# An antibody Fv against a Paraglaciecola ANTAR domain protein

The target was an ANTAR domain-containing protein from Paraglaciecola sp., possibly just one domain of it. The site was mostly helical, with nonpolar side chains lying beside a polar, partly charged stretch.

Target sequence: MKKITNELELALQAIAEQKTINRAKLLLMQQLNYNESQAHRALQKQAMDQKVSLAEMSGLVIKASGSK

Starting Fv: VH: EVQLVESGAEVKKPGASVKVSCKASGYNFTDYNIHWVRQAPGQRLEWMGWIMPFANLAKYSQKFQDRVTITRDTSASTAYMELSSLRSEDTAIYYCARLHERSTETDDGNSPPGNDYWGQGTLVTVSS VL: QSALTQPASVSGSPGQSITISCTGTSSDVGSFNDASWFQQHPGKAPKLMLYDVSKRPSGVSSRFSGSKSGNTASLTISGLQAEDEADYYCSSSAKSLTVVFGGGTKLTVL

Co-folded model of the target and the binder:
Amino acid sequence: MKKITNELELALQAIAEQKTINRAKLLLMQQLNYNESQAHRALQKQAMDQKVSLAEMSGLVIKASGSK
Amino acid sequence: EVQLVESGAEVKKPGASVKVSCKASGYNFTDYNIHWVRQAPGQRLEWMGWIMPFANLAKYSQKFQDRVTITRDTSASTAYMELSSLRSEDTAIYYCARLHERSTETDDGNSPPGNDYWGQGTLVTVSS
Amino acid sequence: QSALTQPASVSGSPGQSITISCTGTSSDVGSFNDASWFQQHPGKAPKLMLYDVSKRPSGVSSRFSGSKSGNTASLTISGLQAEDEADYYCSSSAKSLTVVFGGGTKLTVL
């Protein structure tokens, strides 16, 4: 029971993180005229340089774009 | 050849604002971040903030966050630093810089590993 | 406040080795694994001498070396030369994706 509940929570977190990453890619593709590969590479580069996860960097990109 | 070229010197009165530009060339502007660092005459370097141009994402030193705005124009390969409510103690040289990043070693082939690049500095004089 | 503390000045004679320290005084400074050192001659922009504690950019002499222990990074210059007379600044990443510089150290070569 406890192990299965932890696995579900991790899976739901991974889905939420992937949605955040995908939204950030779409913003970069629109704003910089990037294709998906270029947007993904840009997010990965900055995440590595800033020592944050890809999902964390994606969240920062979304906030900065003013998509509120 | 990577270059950062800043706008010319400025003379301002207290209470005014100044906007310094930093035009980048020799590399892909959205691939690297731009820092702003100032130095008053005879004083230490002070980090003011930086921008990640790919996302117009800026971060600021706590000291300057209420008065500084850092922006960019990707079509012009140019970053900007605007400092408002100027005081005499804001008299300084303002540098833009592309500092070392972990991924600079392989990204454009024109930059030797680990190197930094600085603008020539922009003197801003605030006099009453 | 995340601040980096450096001695105000150090001095040495030609051919000697000197060490400049840089100590983080706040948990906001992080691990110092990305500590950097900049050299600045009068009237010129700074120049990166070391990054990631001990790595040298292309063209920087092996006389410049770096280390860290805990919250203290160190720059060592061996075989001092007159042109090493300059101001030296450490820097580190800090909280919330910011950067902090130390107060600087004036190196005099006597």

Every structure and outcome here reflects a prediction model's view of the interface, and none was measured in a lab. Binder residues are marked HC (heavy chain) or LC (light chain), numbered sequentially along each chain, and unmarked residues belong to the target. A script chose the changes, building each variant on the best design so far, called the parent.

At the start, CDR-H2 lay against a largely nonpolar patch that included target L28, A42, M57 and V61. CDR-H1 made hydrogen bonds to Y34, K45 and Q46, while CDR-H3 faced K45, D49 and K51.

## CDR-H2 and the nonpolar patch

The first variant changed F to S at HC position 54 and R to K at HC position 102. The result was a large predicted loss. HC F54 had rested against target L28, A42, L43, Q46 and V61, and HC R102 had sat near the similarly charged K51. The variant could not be placed confidently on the target. Lysine kept the charge, so shrinking the ring to a small polar group seemed the likelier cause.

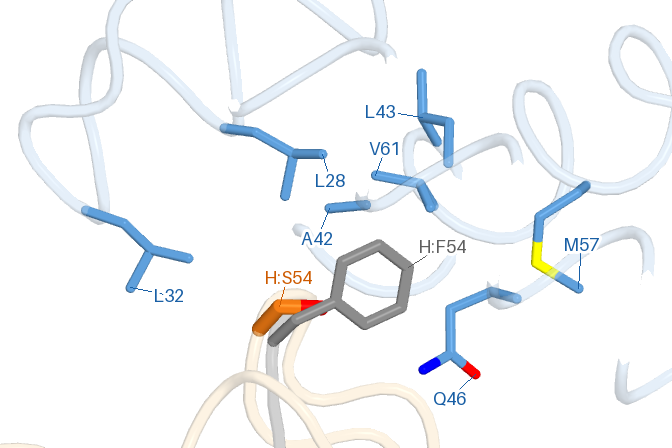
HC F to S at position 54, with the old side chain gray, the new one orange, and target residues including L28, A42 and V61 blue. Throughout, dashed lines are the polar contacts of just the one model drawn; the discussion ignores those that don't recur across predictions.

Next came M to D at HC position 52, F to D at HC position 54 and L to F at LC position 97. This variant was expected to be a much weaker binder, and it had no reliable pose. HC M52 had lain against target Q46, Q50 and M57, while LC L97 only grazed Q50, V52 and L60. Burying two carboxylates where nonpolar side chains had been would probably be costly.

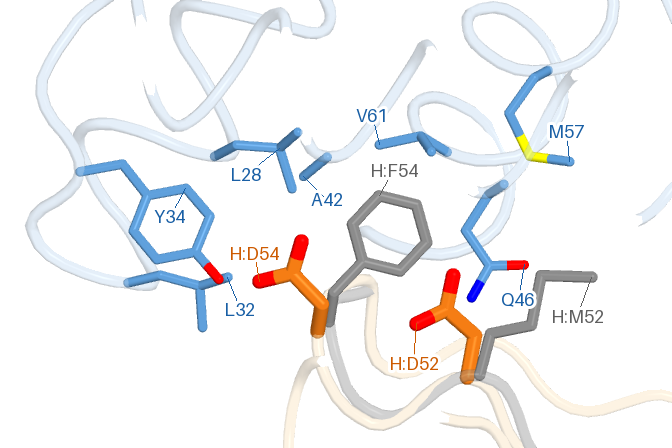
HC F to D at position 54 and M to D at position 52, laid onto the parent's pose near target L28, Q46 and M57.

## The polar stretch and its neighbors

Changing E to S at HC position 101 and N to W at LC position 33 gave a predicted gain. HC E101 had formed a salt bridge with target K45 but also sat near the negative D49. Serine hydrogen-bonded to both, plausibly relieving the repulsion. LC N33 had made no steady contact, whereas tryptophan lay against K51. HC R102 also gained packing on D49 and a hydrogen bond to its backbone. The credit could not be divided, and this variant became the parent.

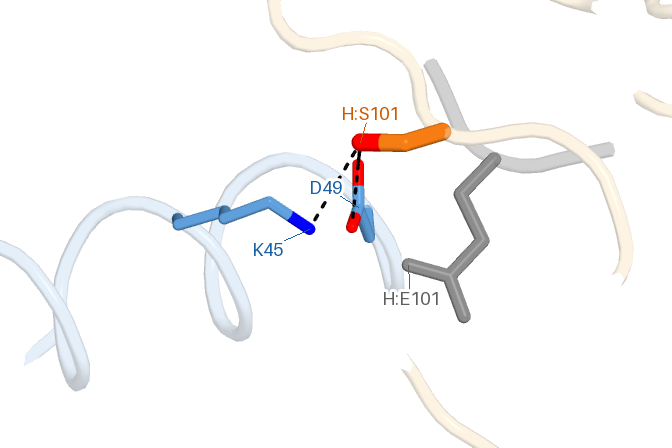
HC E to S at position 101, beside target K45 and D49.

A variant with F to D at HC position 54 and E to G at HC position 105 showed a large predicted loss. No convincing complex emerged. It put a charge in place of the ring on the nonpolar patch and removed the glutamate that had paired with target R41. Either could have mattered.

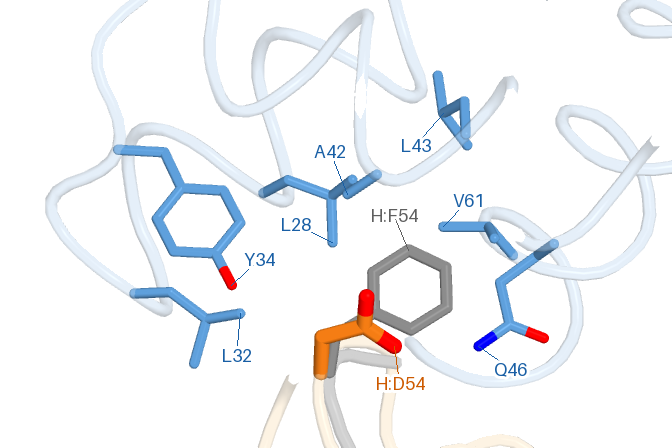
HC F to D at position 54, among target L28, L32, A42 and V61.

With M to L at HC position 52 and S to E at HC position 101, the Fv was expected to be a far weaker binder. Its placement became uncertain. Glutamate replaced the serine that had bonded to target K45 and D49, but the starting design had held a pose with that same glutamate. Branched leucine may therefore have fitted poorly where flexible methionine had been.

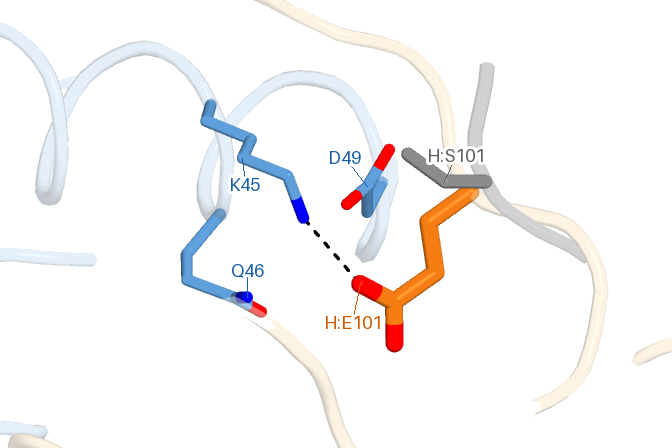
HC S to E at position 101, near target K45, Q46 and D49.

S to T at HC position 103, together with L to N at LC position 97, brought a predicted loss. HC S103 had touched target K45, and threonine added a hydrogen bond there and reached M48. However, LC N97 merely brushed Q50, no longer reaching V52 or L60. HC D31 also lost its backbone hydrogen bond to K45, and HC R102 its packing on D49. The local additions apparently did not cover these costs.

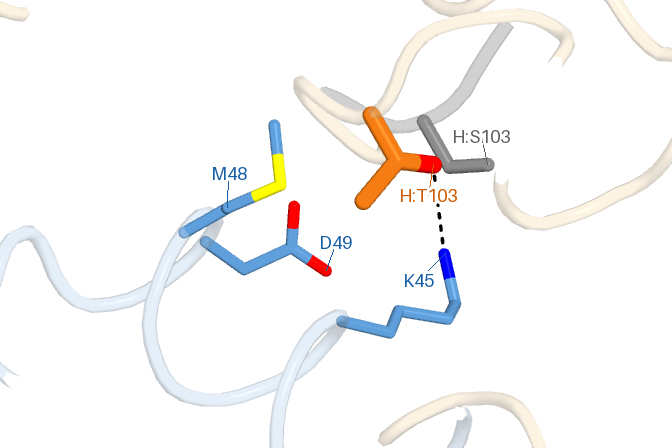
HC S to T at position 103, with target K45, M48 and D49.

## The CDR-H2 and CDR-H3 loops

Another variant changed F to Y at HC position 54 and R to F at HC position 102. The predicted loss was large, with no dependable pose. Tyrosine added a hydroxyl to a ring in mostly nonpolar surroundings, and phenylalanine replaced the arginine that had bonded to and lain against target D49. The two effects could not be separated.

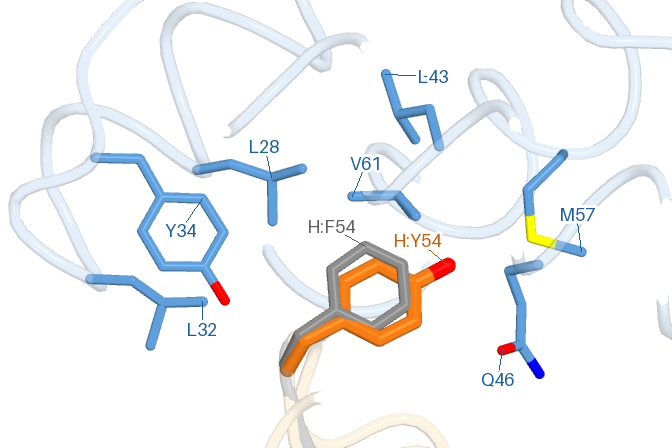
HC F to Y at position 54, near target L28, L43, M57 and V61.

Three HC changes followed: W to V at position 50, F to K at position 54 and S to A at position 101. They were expected to make a much weaker binder. The model found no trustworthy arrangement for this variant, which lacked the large ring against target Q50, carried a charge at the nonpolar patch and had lost the hydroxyl facing K45 and D49.

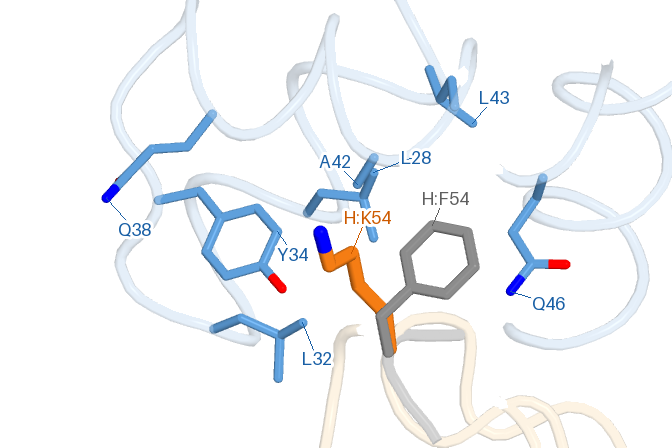
HC F to K at position 54, laid onto the parent's pose near target L28, L32 and A42.

Changing N to I at HC position 56 and S to N at HC position 103 led to a predicted loss. Isoleucine only skimmed target A64, as asparagine had. HC N103 gave up serine's packing on K45 for a faint touch on M48, which may explain the decline.

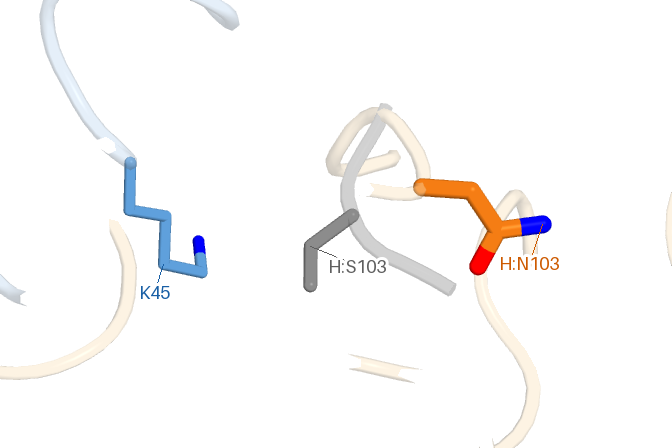
HC S to N at position 103, beside target K45.

## CDR-H2 and CDR-L3

The variant with F to I at HC position 54 and L to F at LC position 97 was expected to be a stronger binder. HC I54 kept target L28 and A42 and picked up L32, while giving up the ring's contacts with L43, Q46 and V61. LC F97 settled against Q50, V52 and L60, which leucine had barely reached. The larger ring plausibly filled a gap while isoleucine kept its own patch covered, though neither change was tested alone. This became the parent.

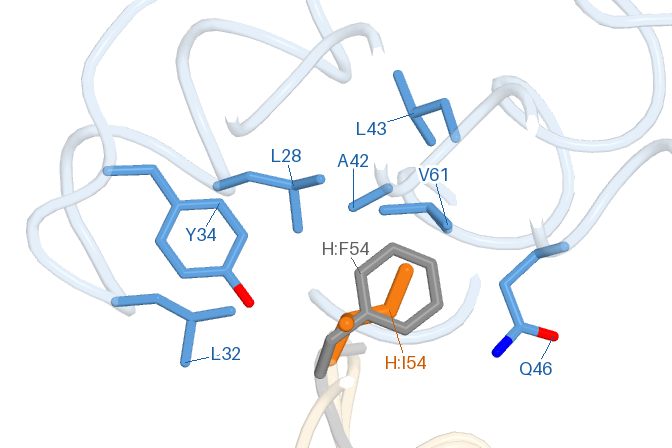
HC F to I at position 54, with target L28, L32, A42 and V61.

M to K at HC position 52 and S to K at HC position 101 produced a large predicted loss. The variant had no well-defined pose. One lysine replaced the methionine lying against target Q46 and M57. The other replaced the serine bonded to K45 and D49, where it may have been too long or been repelled by K45.

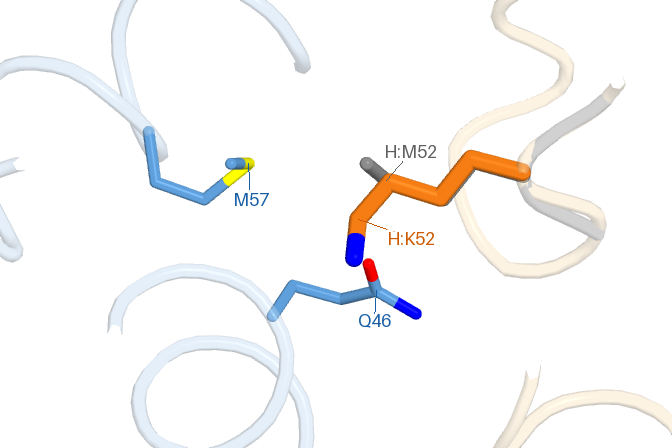
HC M to K at position 52, laid onto the parent's pose beside target Q46 and M57.

A much weaker binder was also expected from M to D at HC position 52 with S to D at HC position 111. Again the complex was not modelled with confidence. HC S111 had made no steady target contact, so suspicion fell on exchanging methionine's packing against Q46 and M57 for a short, charged group.

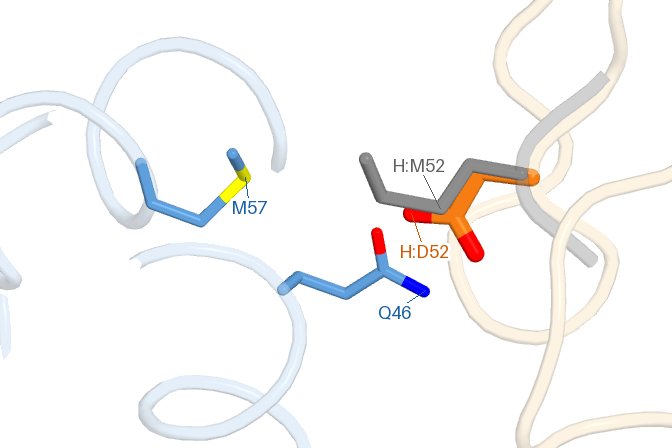
HC M to D at position 52, laid onto the parent's pose next to target Q46 and M57.

The next variant combined N to S at HC position 56, S to L at HC position 101 and F to E at LC position 97. Its predicted loss was large, and no pose could be trusted. HC N56 had lacked steady contact, but the other changes reversed the local chemistry. Leucine could not hydrogen-bond to target K45 or D49, and glutamate put a charge by V52 and L60.

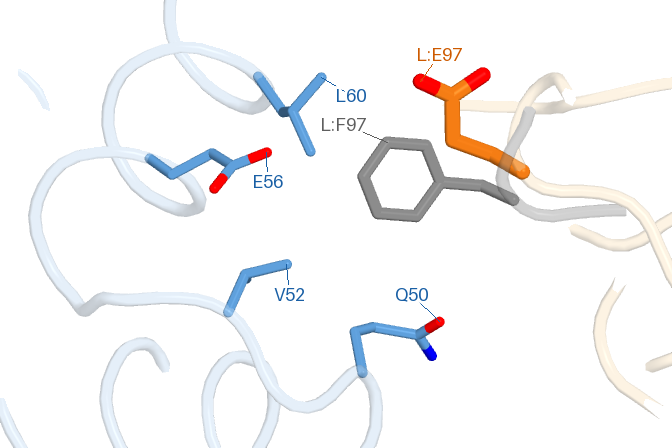
LC F to E at position 97, laid onto the parent's pose near target Q50, V52, E56 and L60.

## CDR-H1 and the surrounding contacts

D to N at HC position 31 and I to L at HC position 54 left predicted binding essentially unchanged. HC N31 kept the hydrogen bond to target K45, as suits a bond made through the backbone, and added some packing there. HC L54 held L28 and A42 while exchanging L32 for Y34. Either aliphatic side chain seemed acceptable, and the parent was retained.

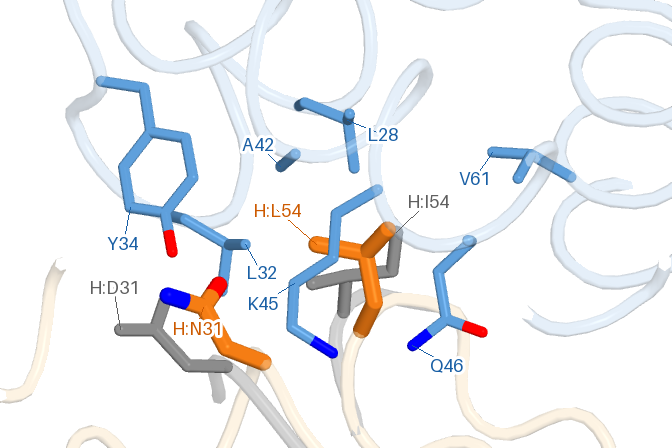
HC I to L at position 54 and D to N at position 31, with target L28, Y34, A42 and K45.

A predicted gain followed from P to A at HC position 53, N to P at HC position 56 and V to L at LC position 99. HC P56 lay against target A64 and S65, where asparagine had made no steady contact. The other two positions had no steady contact before or after. HC T30 gained packing on L32 and HC I54 on Q46, although HC S101 lost its hydrogen bond to K45. Moving the proline may have reshaped CDR-H2 to fit the helices more closely. All three changes were carried into the new parent.

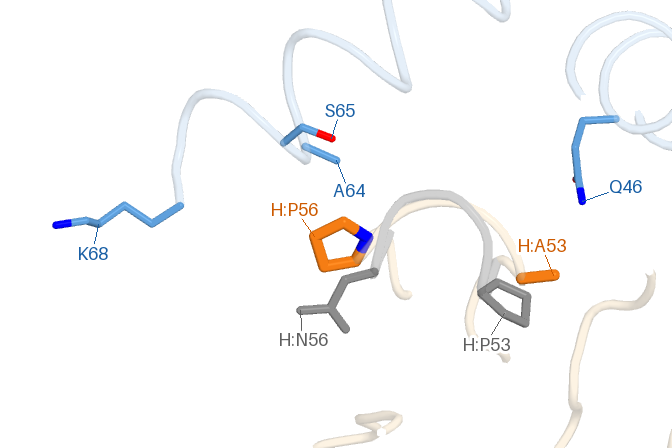
HC N to P at position 56 and P to A at position 53, with target Q46, A64 and S65.

With Y to R at HC position 32 and I to E at HC position 54, the design was expected to be a far weaker binder. HC Y32 had rested on target K45, but arginine made no steady contact. HC E54 hydrogen-bonded to Q46 and kept L32 and A42, yet lost L28. Nearby, HC M52 shifted from M57 to V61, HC A55 left V61 and HC P56 left A64. The new hydrogen bond apparently could not offset the lost packing.

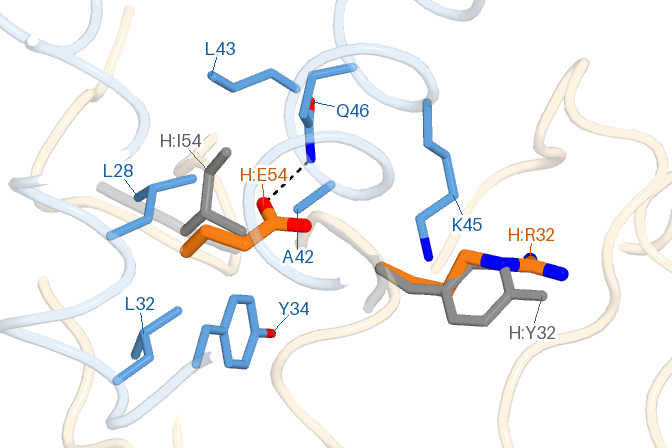
HC I to E at position 54 and Y to R at position 32, near target L28, K45 and Q46.

Y to S at HC position 32, R to E at HC position 102 and F to Q at LC position 97 gave a predicted loss. HC S32 scarcely reached target K45, and HC S103 lost its packing there too. HC E102 kept its own backbone bond and packing with D49 and reached M48, but lost arginine's bond to the D49 backbone and brought like charges together. LC Q97 retained Q50 without V52 or L60. Each change may have contributed.

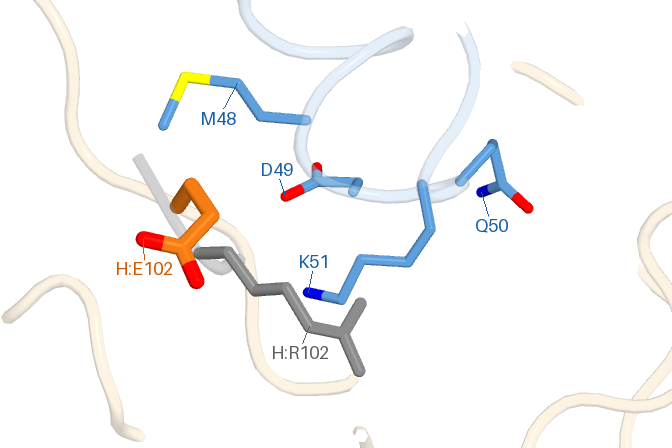
HC R to E at position 102, with target M48, D49 and K51.

## What the target wants from a binder

The best design carried HC A53, I54, P56 and S101 with LC W33, F97 and L99. It had a confidently modelled interface and was expected to be a much stronger binder than the start.

Final Fv: VH: EVQLVESGAEVKKPGASVKVSCKASGYNFTDYNIHWVRQAPGQRLEWMGWIMAIAPLAKYSQKFQDRVTITRDTSASTAYMELSSLRSEDTAIYYCARLHSRSTETDDGNSPPGNDYWGQGTLVTVSS VL: QSALTQPASVSGSPGQSITISCTGTSSDVGSFWDASWFQQHPGKAPKLMLYDVSKRPSGVSSRFSGSKSGNTASLTISGLQAEDEADYYCSSSAKSFTLVFGGGTKLTVL

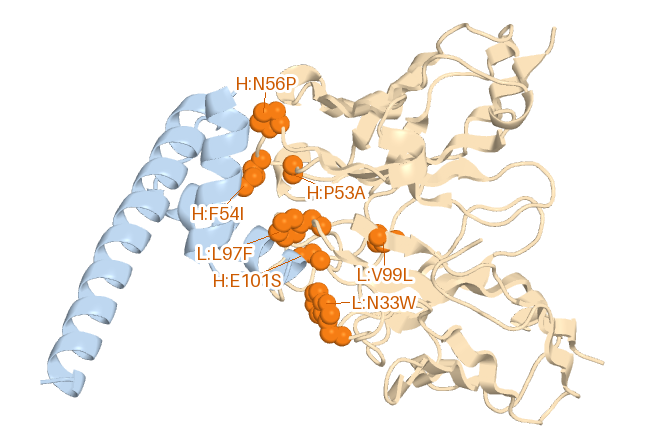
The whole final complex, with the target pale blue, the binder pale orange and side chains that differ from the start as orange spheres.

Because changes always came in groups, the preferences at single positions remained inferences. The predictions favored a hydrophobic side chain at HC position 54, against target L28 and A42, with isoleucine and leucine about equal. They also favored HC M52 against Q46 and M57, HC P56 at A64 and S65, and aromatic rings at the surrounding contacts: HC Y32 on K45, HC W50 on Q50, LC W33 on K51 and LC F97 on Q50, V52 and L60. Along the polar stretch, they favored small, neutral serines at HC positions 101 and 103, with HC R102 engaging D49. HC T30, D31 and N33 supplied hydrogen bonds to Y34, K45 and Q46.

The predictions argued against polar or charged side chains at HC position 54 and LC position 97, against replacing HC M52 even with leucine, and against acidic residues beside target D49. An added hydrogen bond was not enough when packing was lost elsewhere.